# Tuning a helical minibinder against an ArsR-type protein

The target is a bacterial HTH arsR-type domain-containing protein, and the binder is a 91-residue minibinder.

Target: MATDPFAVVAEPQRRRILEQLRGGHATVGELVDRLALPQPTVSKHLKVLRDSGFVTCEVAAQKRVYRLAPGPFEQLDSWLLPYLRLWNHHLDALGHHLARKDATS

Starting binder: HLTIKQQIRRLLRRTRRLQRRYNRSFAEHLEQFLDDLFEAQKNGESEAVKERIKQRFLRNLEEVNAQTRREANEIAAEAAAVEAEEAALAS

Here is the predicted structure of the unmutated complex.
């Protein structure tokens, strides 16, 4: 049982599925087509992703539609944000300051 | 003998380059971490091994942050000096 969000996303094929779902919801068939993976493989990964909370599943027009759920991403963010957000924010601010100075004559 | 404007443009380019380098380093360390974790999972390694892999990743990020902080502080200090020169010339 993979309860650690990092352990779940360590699998490269699961990362590919999650990346597709960042663009919007999808059915199993759509993921199979886009990723060129066998349907049993996609279905197995979707079960792991659903059981770990990364995706939710809803039935629409007799098809299962999957979409991202926020919980495990919030856990990953809490681990990574001290390292990523701080410096991107600081460097953006410095860059904006310098760009404003460059634009004045 | 660069003009104030030329000095500001050099600092802006250096800031943008630093940001790209930071993002690339972060992405490279994250990818390596996920690959190492996946291999440990495949090999049935213990939770202690997986935890050590995570702690190594975090230490690598701390090093990237420290290097980035040093260069960002240098750029900011140079920008302040250029702005002080600009103000002195205007007075």
């Amino acid at each position: 049982m993979a309860t650690d969000p990092f352990a779940v996303v360590a699998e490269p094929q699961r990362r590919r599925i999650l990346e597709q779902l960042r663009g919007g919801h999808a059915t199993v068939g759509e993921l199979v087509d886009r990723l060129a993976l066998p349907q049993p493989t996609v279905s197995k990964h979707l079960k792991v992703l659903r059981d770990s909370g990364f995706v939710t599943c809803e039935v629409a027009a007799q098809k299962r539609v999957y979409r991202l759920a926020p919980g495990p991403f919030e856990q990953l963010d809490s681990w990574l944000l001290p390292y990523l957000r701080l410096w991107n924010h600081h460097l953006d601010a410095l860059g904006h300051h310098l760009a404003r100075k460059d634009a004045t004559s | 003998h660069l003009t104030i404007k030329q000095q500001i443009r050099r600092l802006l380019r250096r800031t943008r380059r630093l940001q790209r380098r930071y993002n690339r380093s972060f992405a490279e360390h994250l990818e390596q971490f996920l690959d190492d974790l996946f291999e440990a999972q495949k090999n049935g390694e213990s939770e202690a091994v997986k935890e050590r892999i995570k702690q190594r990743f975090l230490r690598n990020l701390e090093e990237v942050n420290a290097q980035t902080r040093r260069e960002a502080n240098e750029i900011a200090a140079e920008a302040a000096a250029v702005e002080a020169e600009e103000a002195a010339l205007a007075s």

The binder's two helices meet an N-terminal patch of the target, around F6 to R15, and a long helical stretch from W79 to D102. That stretch mixes aromatics and leucines with polar residues such as N88, D92 and K101.

All structures and binding effects here are computed, not measured. Each variant is made from the best design so far, the parent, and its mutations are carried forward only if predicted binding improves.

## R69S/E83I

Binder R69 rests on target W87, while E83 hydrogen-bonds to target H97 and touches K101. R69S/E83I leaves the binder's predicted hold looser than the parent's. Both replacements keep their neighbours, but isoleucine cannot make the hydrogen bond, which may be part of the cost.

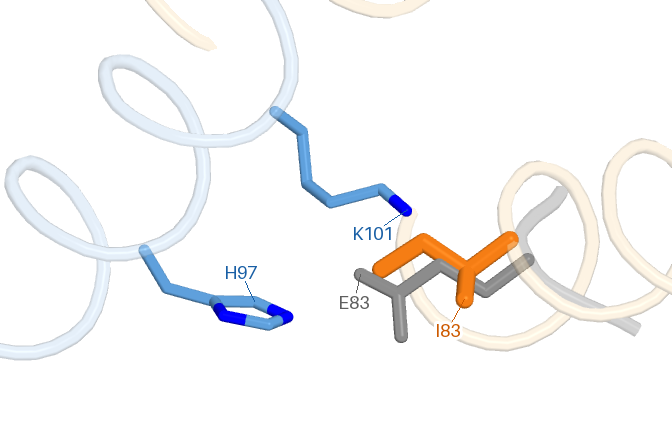
E83I beside target H97 and K101, with the old side chain gray, the new one orange and target residues blue. Here and below, any dashes link polar atoms that lie close in one sampled model; the text goes by what most predictions agree on, which may be fewer bonds.

## L34S/K54R

Binder L34 covers target V9, A10 and R15, and K54 forms a salt bridge with target D4. Of the two designs, the parent is predicted to bind far better. S34 reaches only target A10, R54 grazes target W79, and the bridges to target D4 and R15 disappear. Lost hydrophobic cover and lost charge pairs probably both count.

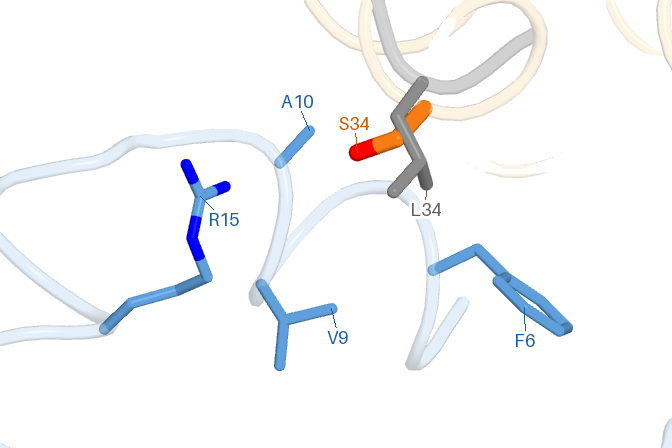
L34S with target F6, V9, A10 and R15.

## N23S/L61Y

Binder N23 hydrogen-bonds to target N88, and L61 lies against target Y83. The variant is a weaker predicted hit than the parent. Y61 bonds to the backbone of target Y83 and L84, but target N88 loses its bonds to binder positions 23 and 19, and target W87 loses packing. The larger ring may displace its neighbours.

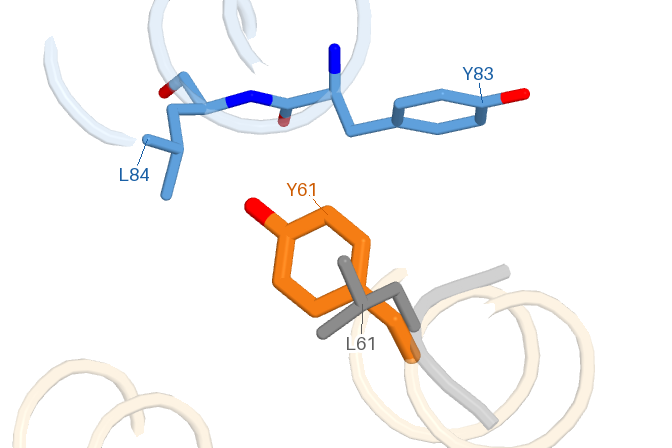
L61Y with target Y83 and L84.

## Y22Q/F33Y

Binder Y22 bonds to the backbone of target Y83 and contacts L84 and W87, while F33 meets target F6. Relative to the parent, Y22Q/F33Y makes the modelled interaction neither stronger nor weaker. Y33 keeps its partner, but Q22 only brushes target W87 and N88. The contacts don't explain why this costs so little.

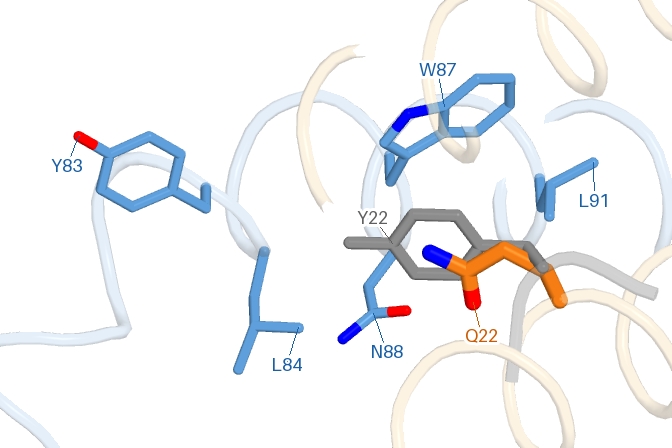
Y22Q with target Y83, L84, W87, N88 and L91.

## L37M/L58Y

Binder L37 sits on target F6 and A10, and L58 on target W79 and Y83. With L37M/L58Y, predicted binding appears unaffected. M37 shifts to target A7, and Y58 retains only target Y83. That tyrosine gains a hydrogen bond from binder E62, perhaps offsetting the losses.

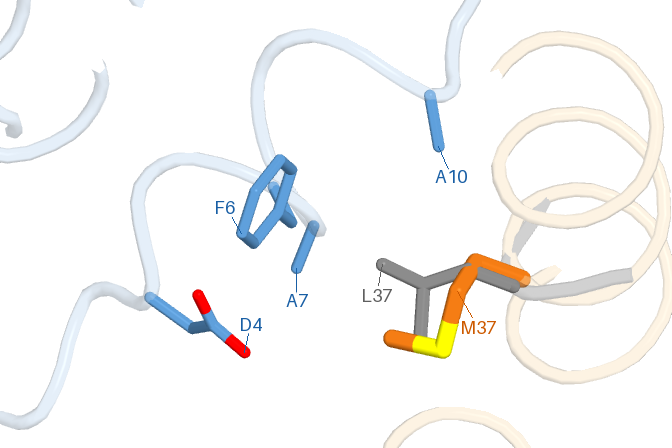
L37M with target D4, F6, A7 and A10.

## N23L/F38H

Binder N23 bonds to target N88, and F38 spans target A10, E11 and P12. N23L/F38H is expected to leave binding as is. Histidine covers the same three residues, plausibly because it too is a flat ring. L23 gives up the hydrogen bond, suggesting that it is dispensable.

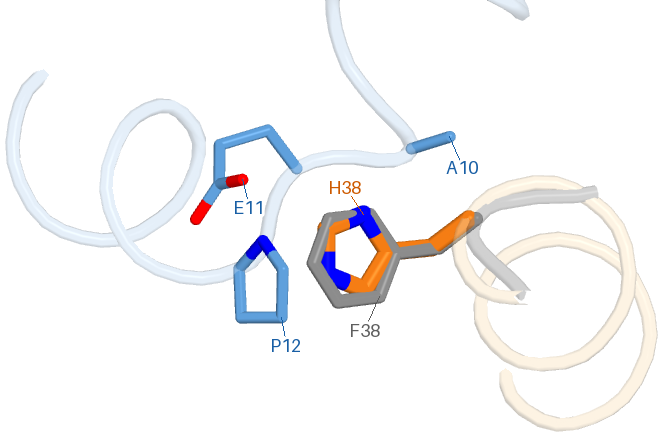
F38H with target A10, E11 and P12.

## Q55H/L61F

Binder Q55 has no lasting target contact, while L61 touches target Y83. Q55H/L61F leaves the predicted hold about as it was. H55 stays off the interface and F61 meets the same tyrosine, so one hydrophobic side chain seems to stand in for another.

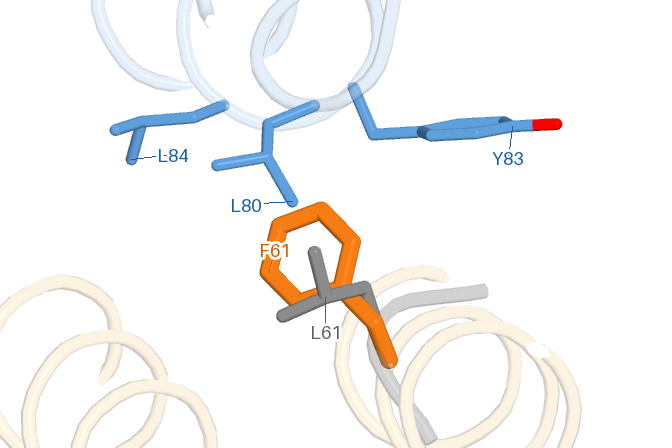
L61F with target L80, Y83 and L84.

## L12A/F26Y

Binder L12 nestles against target G95, L98 and A99, and F26 against target L80 and L84. Between parent and variant, the better predicted binder is the parent. A12 scarcely reaches target L98, Y26 keeps only target L84, and binder Y22 loses its backbone hydrogen bond. Thinner hydrophobic packing is the likely cause.

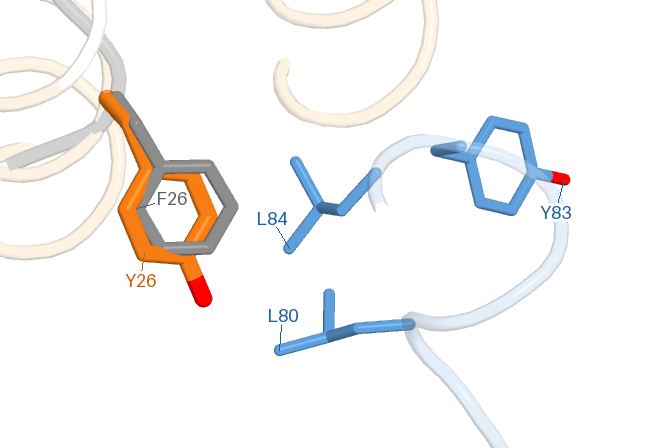
F26Y with target L80, Y83 and L84.

## R9E/L37A

Binder R9 makes a salt bridge with target D102, and L37 covers target F6 and A10. R9E/L37A makes the computed interaction far weaker than the parent's. E9 puts a negative charge beside the aspartate, and A37 falls out of contact. Repulsion and lost packing could each contribute.

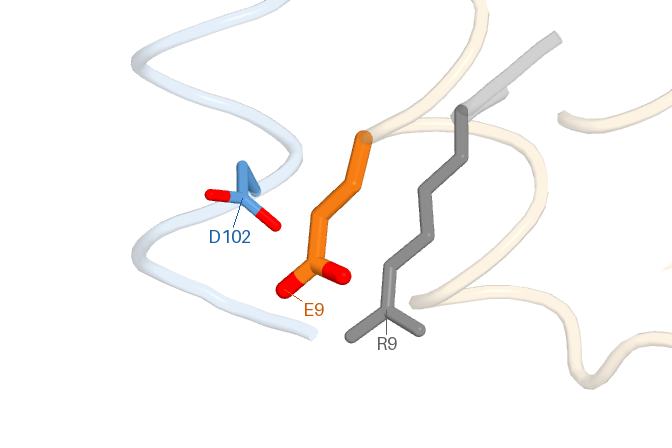
R9E with target D102.

## I8E/R16G

Binder I8 contacts target L98, K101 and D102, while R16 skims target A99. With I8E/R16G, predicted binding appears diminished. E8 gains a salt bridge to target K101 but loses the other two contacts. The bridge may not repay that packing, and glycine may also destabilize the helix.

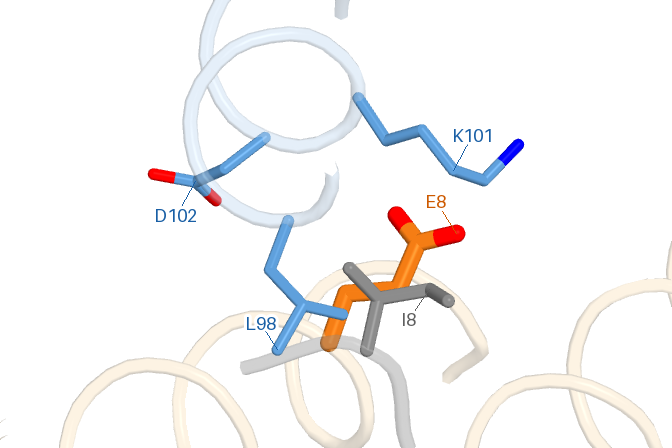
I8E with target L98, K101 and D102.

## F38Y/Q41M

Binder F38 lies across target A10 to P12, and Q41 bonds to the backbone of target A7. F38Y/Q41M is expected to leave binding about the same. Both positions keep their packing. Y38 adds a hydrogen bond to target E11 as M41 loses its own, possibly an even trade.

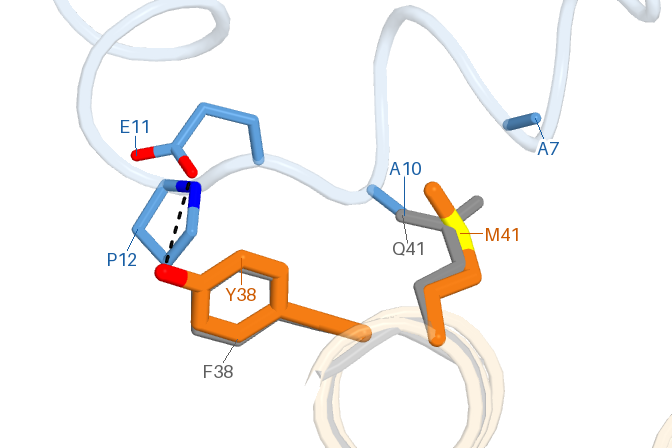
F38Y/Q41M with target A7, A10, E11 and P12.

## N23L/R69E

Binder N23 bonds to target N88, and R69 leans on target W87. N23L/R69E leaves the modelled grip much like the parent's. L23 makes only glancing contacts, and E69 still meets the tryptophan, suggesting that position 69 needs no positive charge.

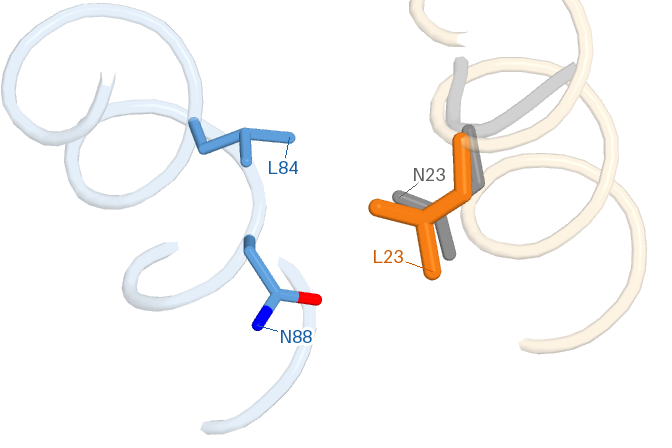
N23L with target L84 and N88.

## T15Y/N65L

Binder T15 touches target L94, and N65 touches target W87. Of the two designs, the parent is the better predicted binder. Y15 bonds to the backbone of target L91 and D92, but binder L12, L18 and Q19 each lose a contact, and L65 leaves the tryptophan. The bulky tyrosine may disturb a close fit.

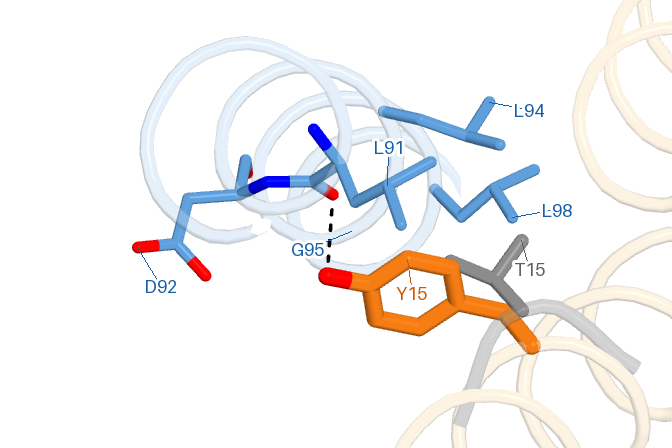
T15Y with target L91, D92, L94, G95 and L98.

## T15I/F38I

Binder T15 sits by target L94, and F38 by target A10, E11 and P12. This variant is a far weaker predicted hit than the parent. I15 adds target L91, I38 loses target P12, and binder Q19 no longer bonds to target N88. These modest shifts don't readily explain so large a drop.

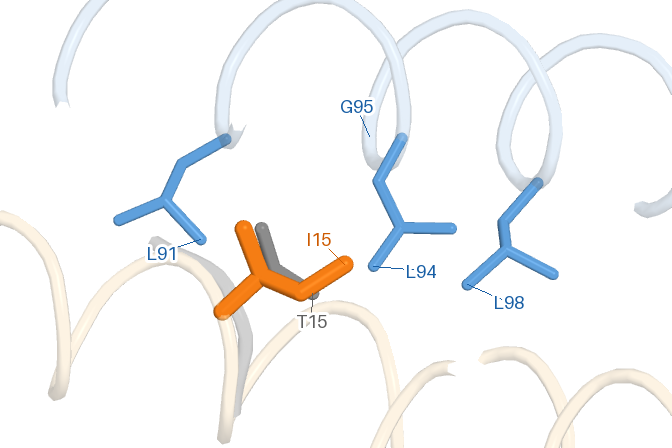
T15I with target L91, L94, G95 and L98.

## Q19Y/R69W

Binder Q19 hydrogen-bonds to target N88 and D92 and touches L91, while R69 contacts target W87. Relative to the parent, Q19Y/R69W makes the predicted interaction weaker. Y19 keeps only the leucine, and W69 finds no stable partner. Large rings seem to fit poorly where flexible polar chains lay.

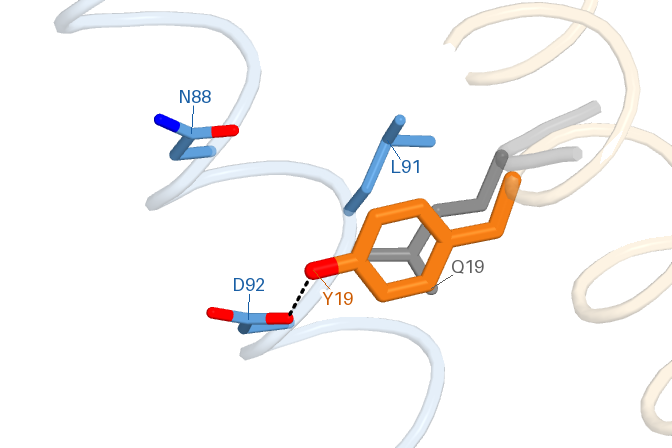
Q19Y with target N88, L91 and D92.

## F38N/A79V

Binder F38 covers target A10 to P12, while A79 hardly reaches target L98. With F38N/A79V, predicted binding appears enhanced, and this variant becomes the parent. V79 now sits against target L98, while N38 keeps only target A10 and the salt bridges to target D4 and R15 vanish. Valine filling a hydrophobic gap is a plausible reason, though neither mutation is tested alone.

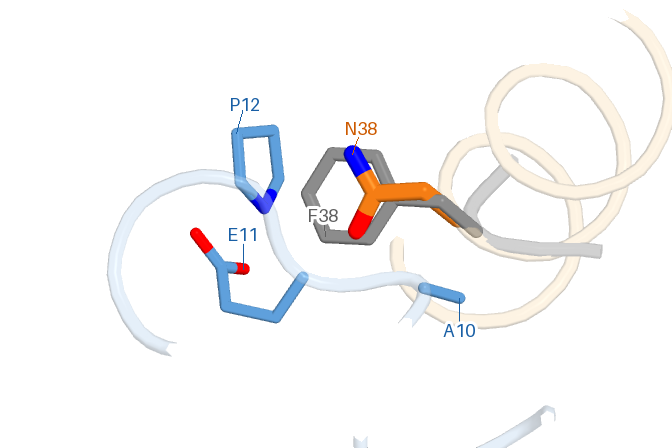
F38N with target A10, E11 and P12.

## Q19K/N65D

In the new parent, binder Q19 bonds to target N88 and D92, and N65 only grazes target Y83 and W87. Q19K/N65D is expected to improve binding, so both mutations join the parent. K19 lies along target N88 and L91 and forms a salt bridge with D92, while D65 hydrogen-bonds to target W87. Either polar pairing, or both, could supply the gain.

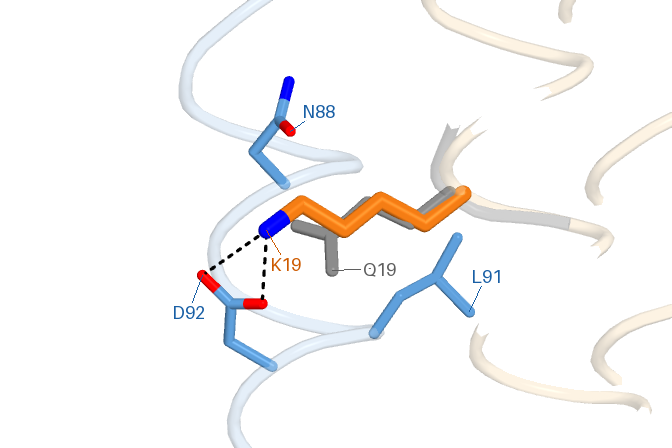
Q19K with target N88, L91 and D92.

## Y22T/R69K

Binder Y22 bonds to the backbone of target Y83 and shares target W87 with binder R69. Y22T/R69K leaves the predicted hold looser than the parent's. T22 keeps only the tryptophan, and K69 moves to target L86. Reduced contact with these aromatics may matter, though Y22Q earlier lost the same bond without an evident penalty.

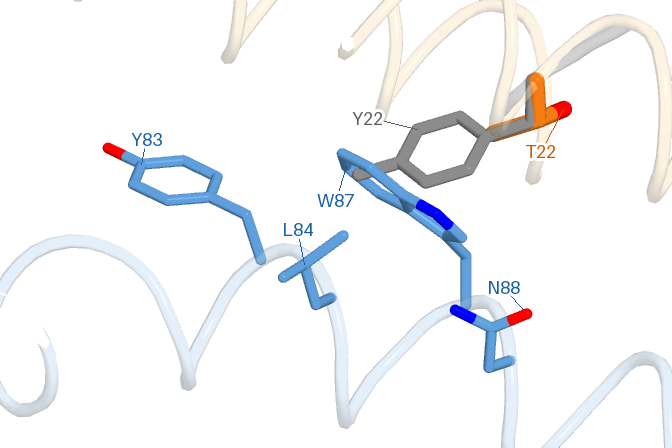
Y22T with target Y83, L84, W87 and N88.

## L61F/E83K

Binder L61 now touches target W79 and Y83, and E83 bonds to target H97 beside K101. Of parent and variant, the parent is predicted to bind better. F61 retains only target Y83, and K83 just brushes target H97. Since L61F was tolerated in an earlier parent, the charge reversal near a target lysine is the likelier cause.

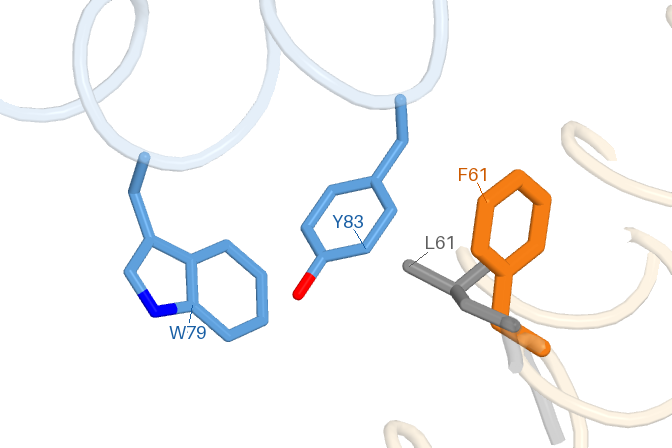
L61F with target W79 and Y83.

## The final design

The best design is F38N/A79V/Q19K/N65D. It is predicted to bind far better than the start, with a confidently modelled interface.

Final binder: HLTIKQQIRRLLRRTRRLKRRYNRSFAEHLEQFLDDLNEAQKNGESEAVKERIKQRFLRNLEEVDAQTRREANEIAAEVAAVEAEEAALAS

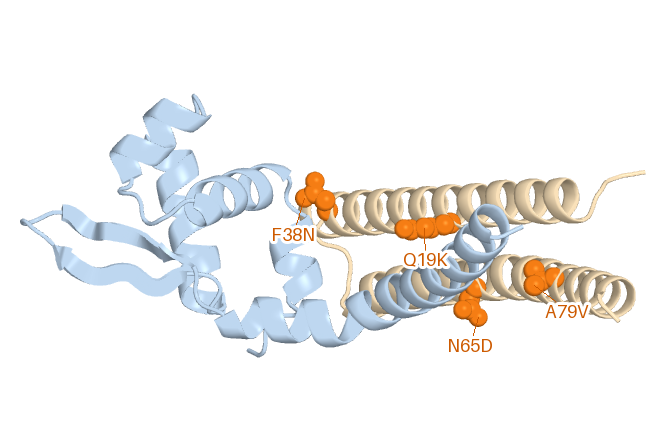
The final complex, with the target pale blue, the binder pale orange and side chains that differ from the start as orange spheres.

## What this target wants

The predictions favor a continuous hydrophobic seam. Binder I8, L11, L12 and V79 surround target L98, while F26, F57, L58 and L61 cover the target's W79 to L84 region. Binder L34 and L37 supply sizeable nonpolar side chains for the N-terminal patch. Position 38 is more forgiving, accepting histidine, tyrosine or asparagine.

Along that seam, they favor matched polar partners: positive binder R9 and K19 facing target D102 and D92, and acidic binder D65 and E83 hydrogen-bonding to target W87 and H97.

Because mutations come in pairs, individual blame remains an inference. Still, the predictions argue against shrinking binder leucines 12, 34 and 37, charging position 8, reversing the charge at 9 or 83, enlarging T15, or putting an aromatic ring at 19. An added hydrogen bond or salt bridge is not enough to ensure a predicted gain when the packing around it suffers.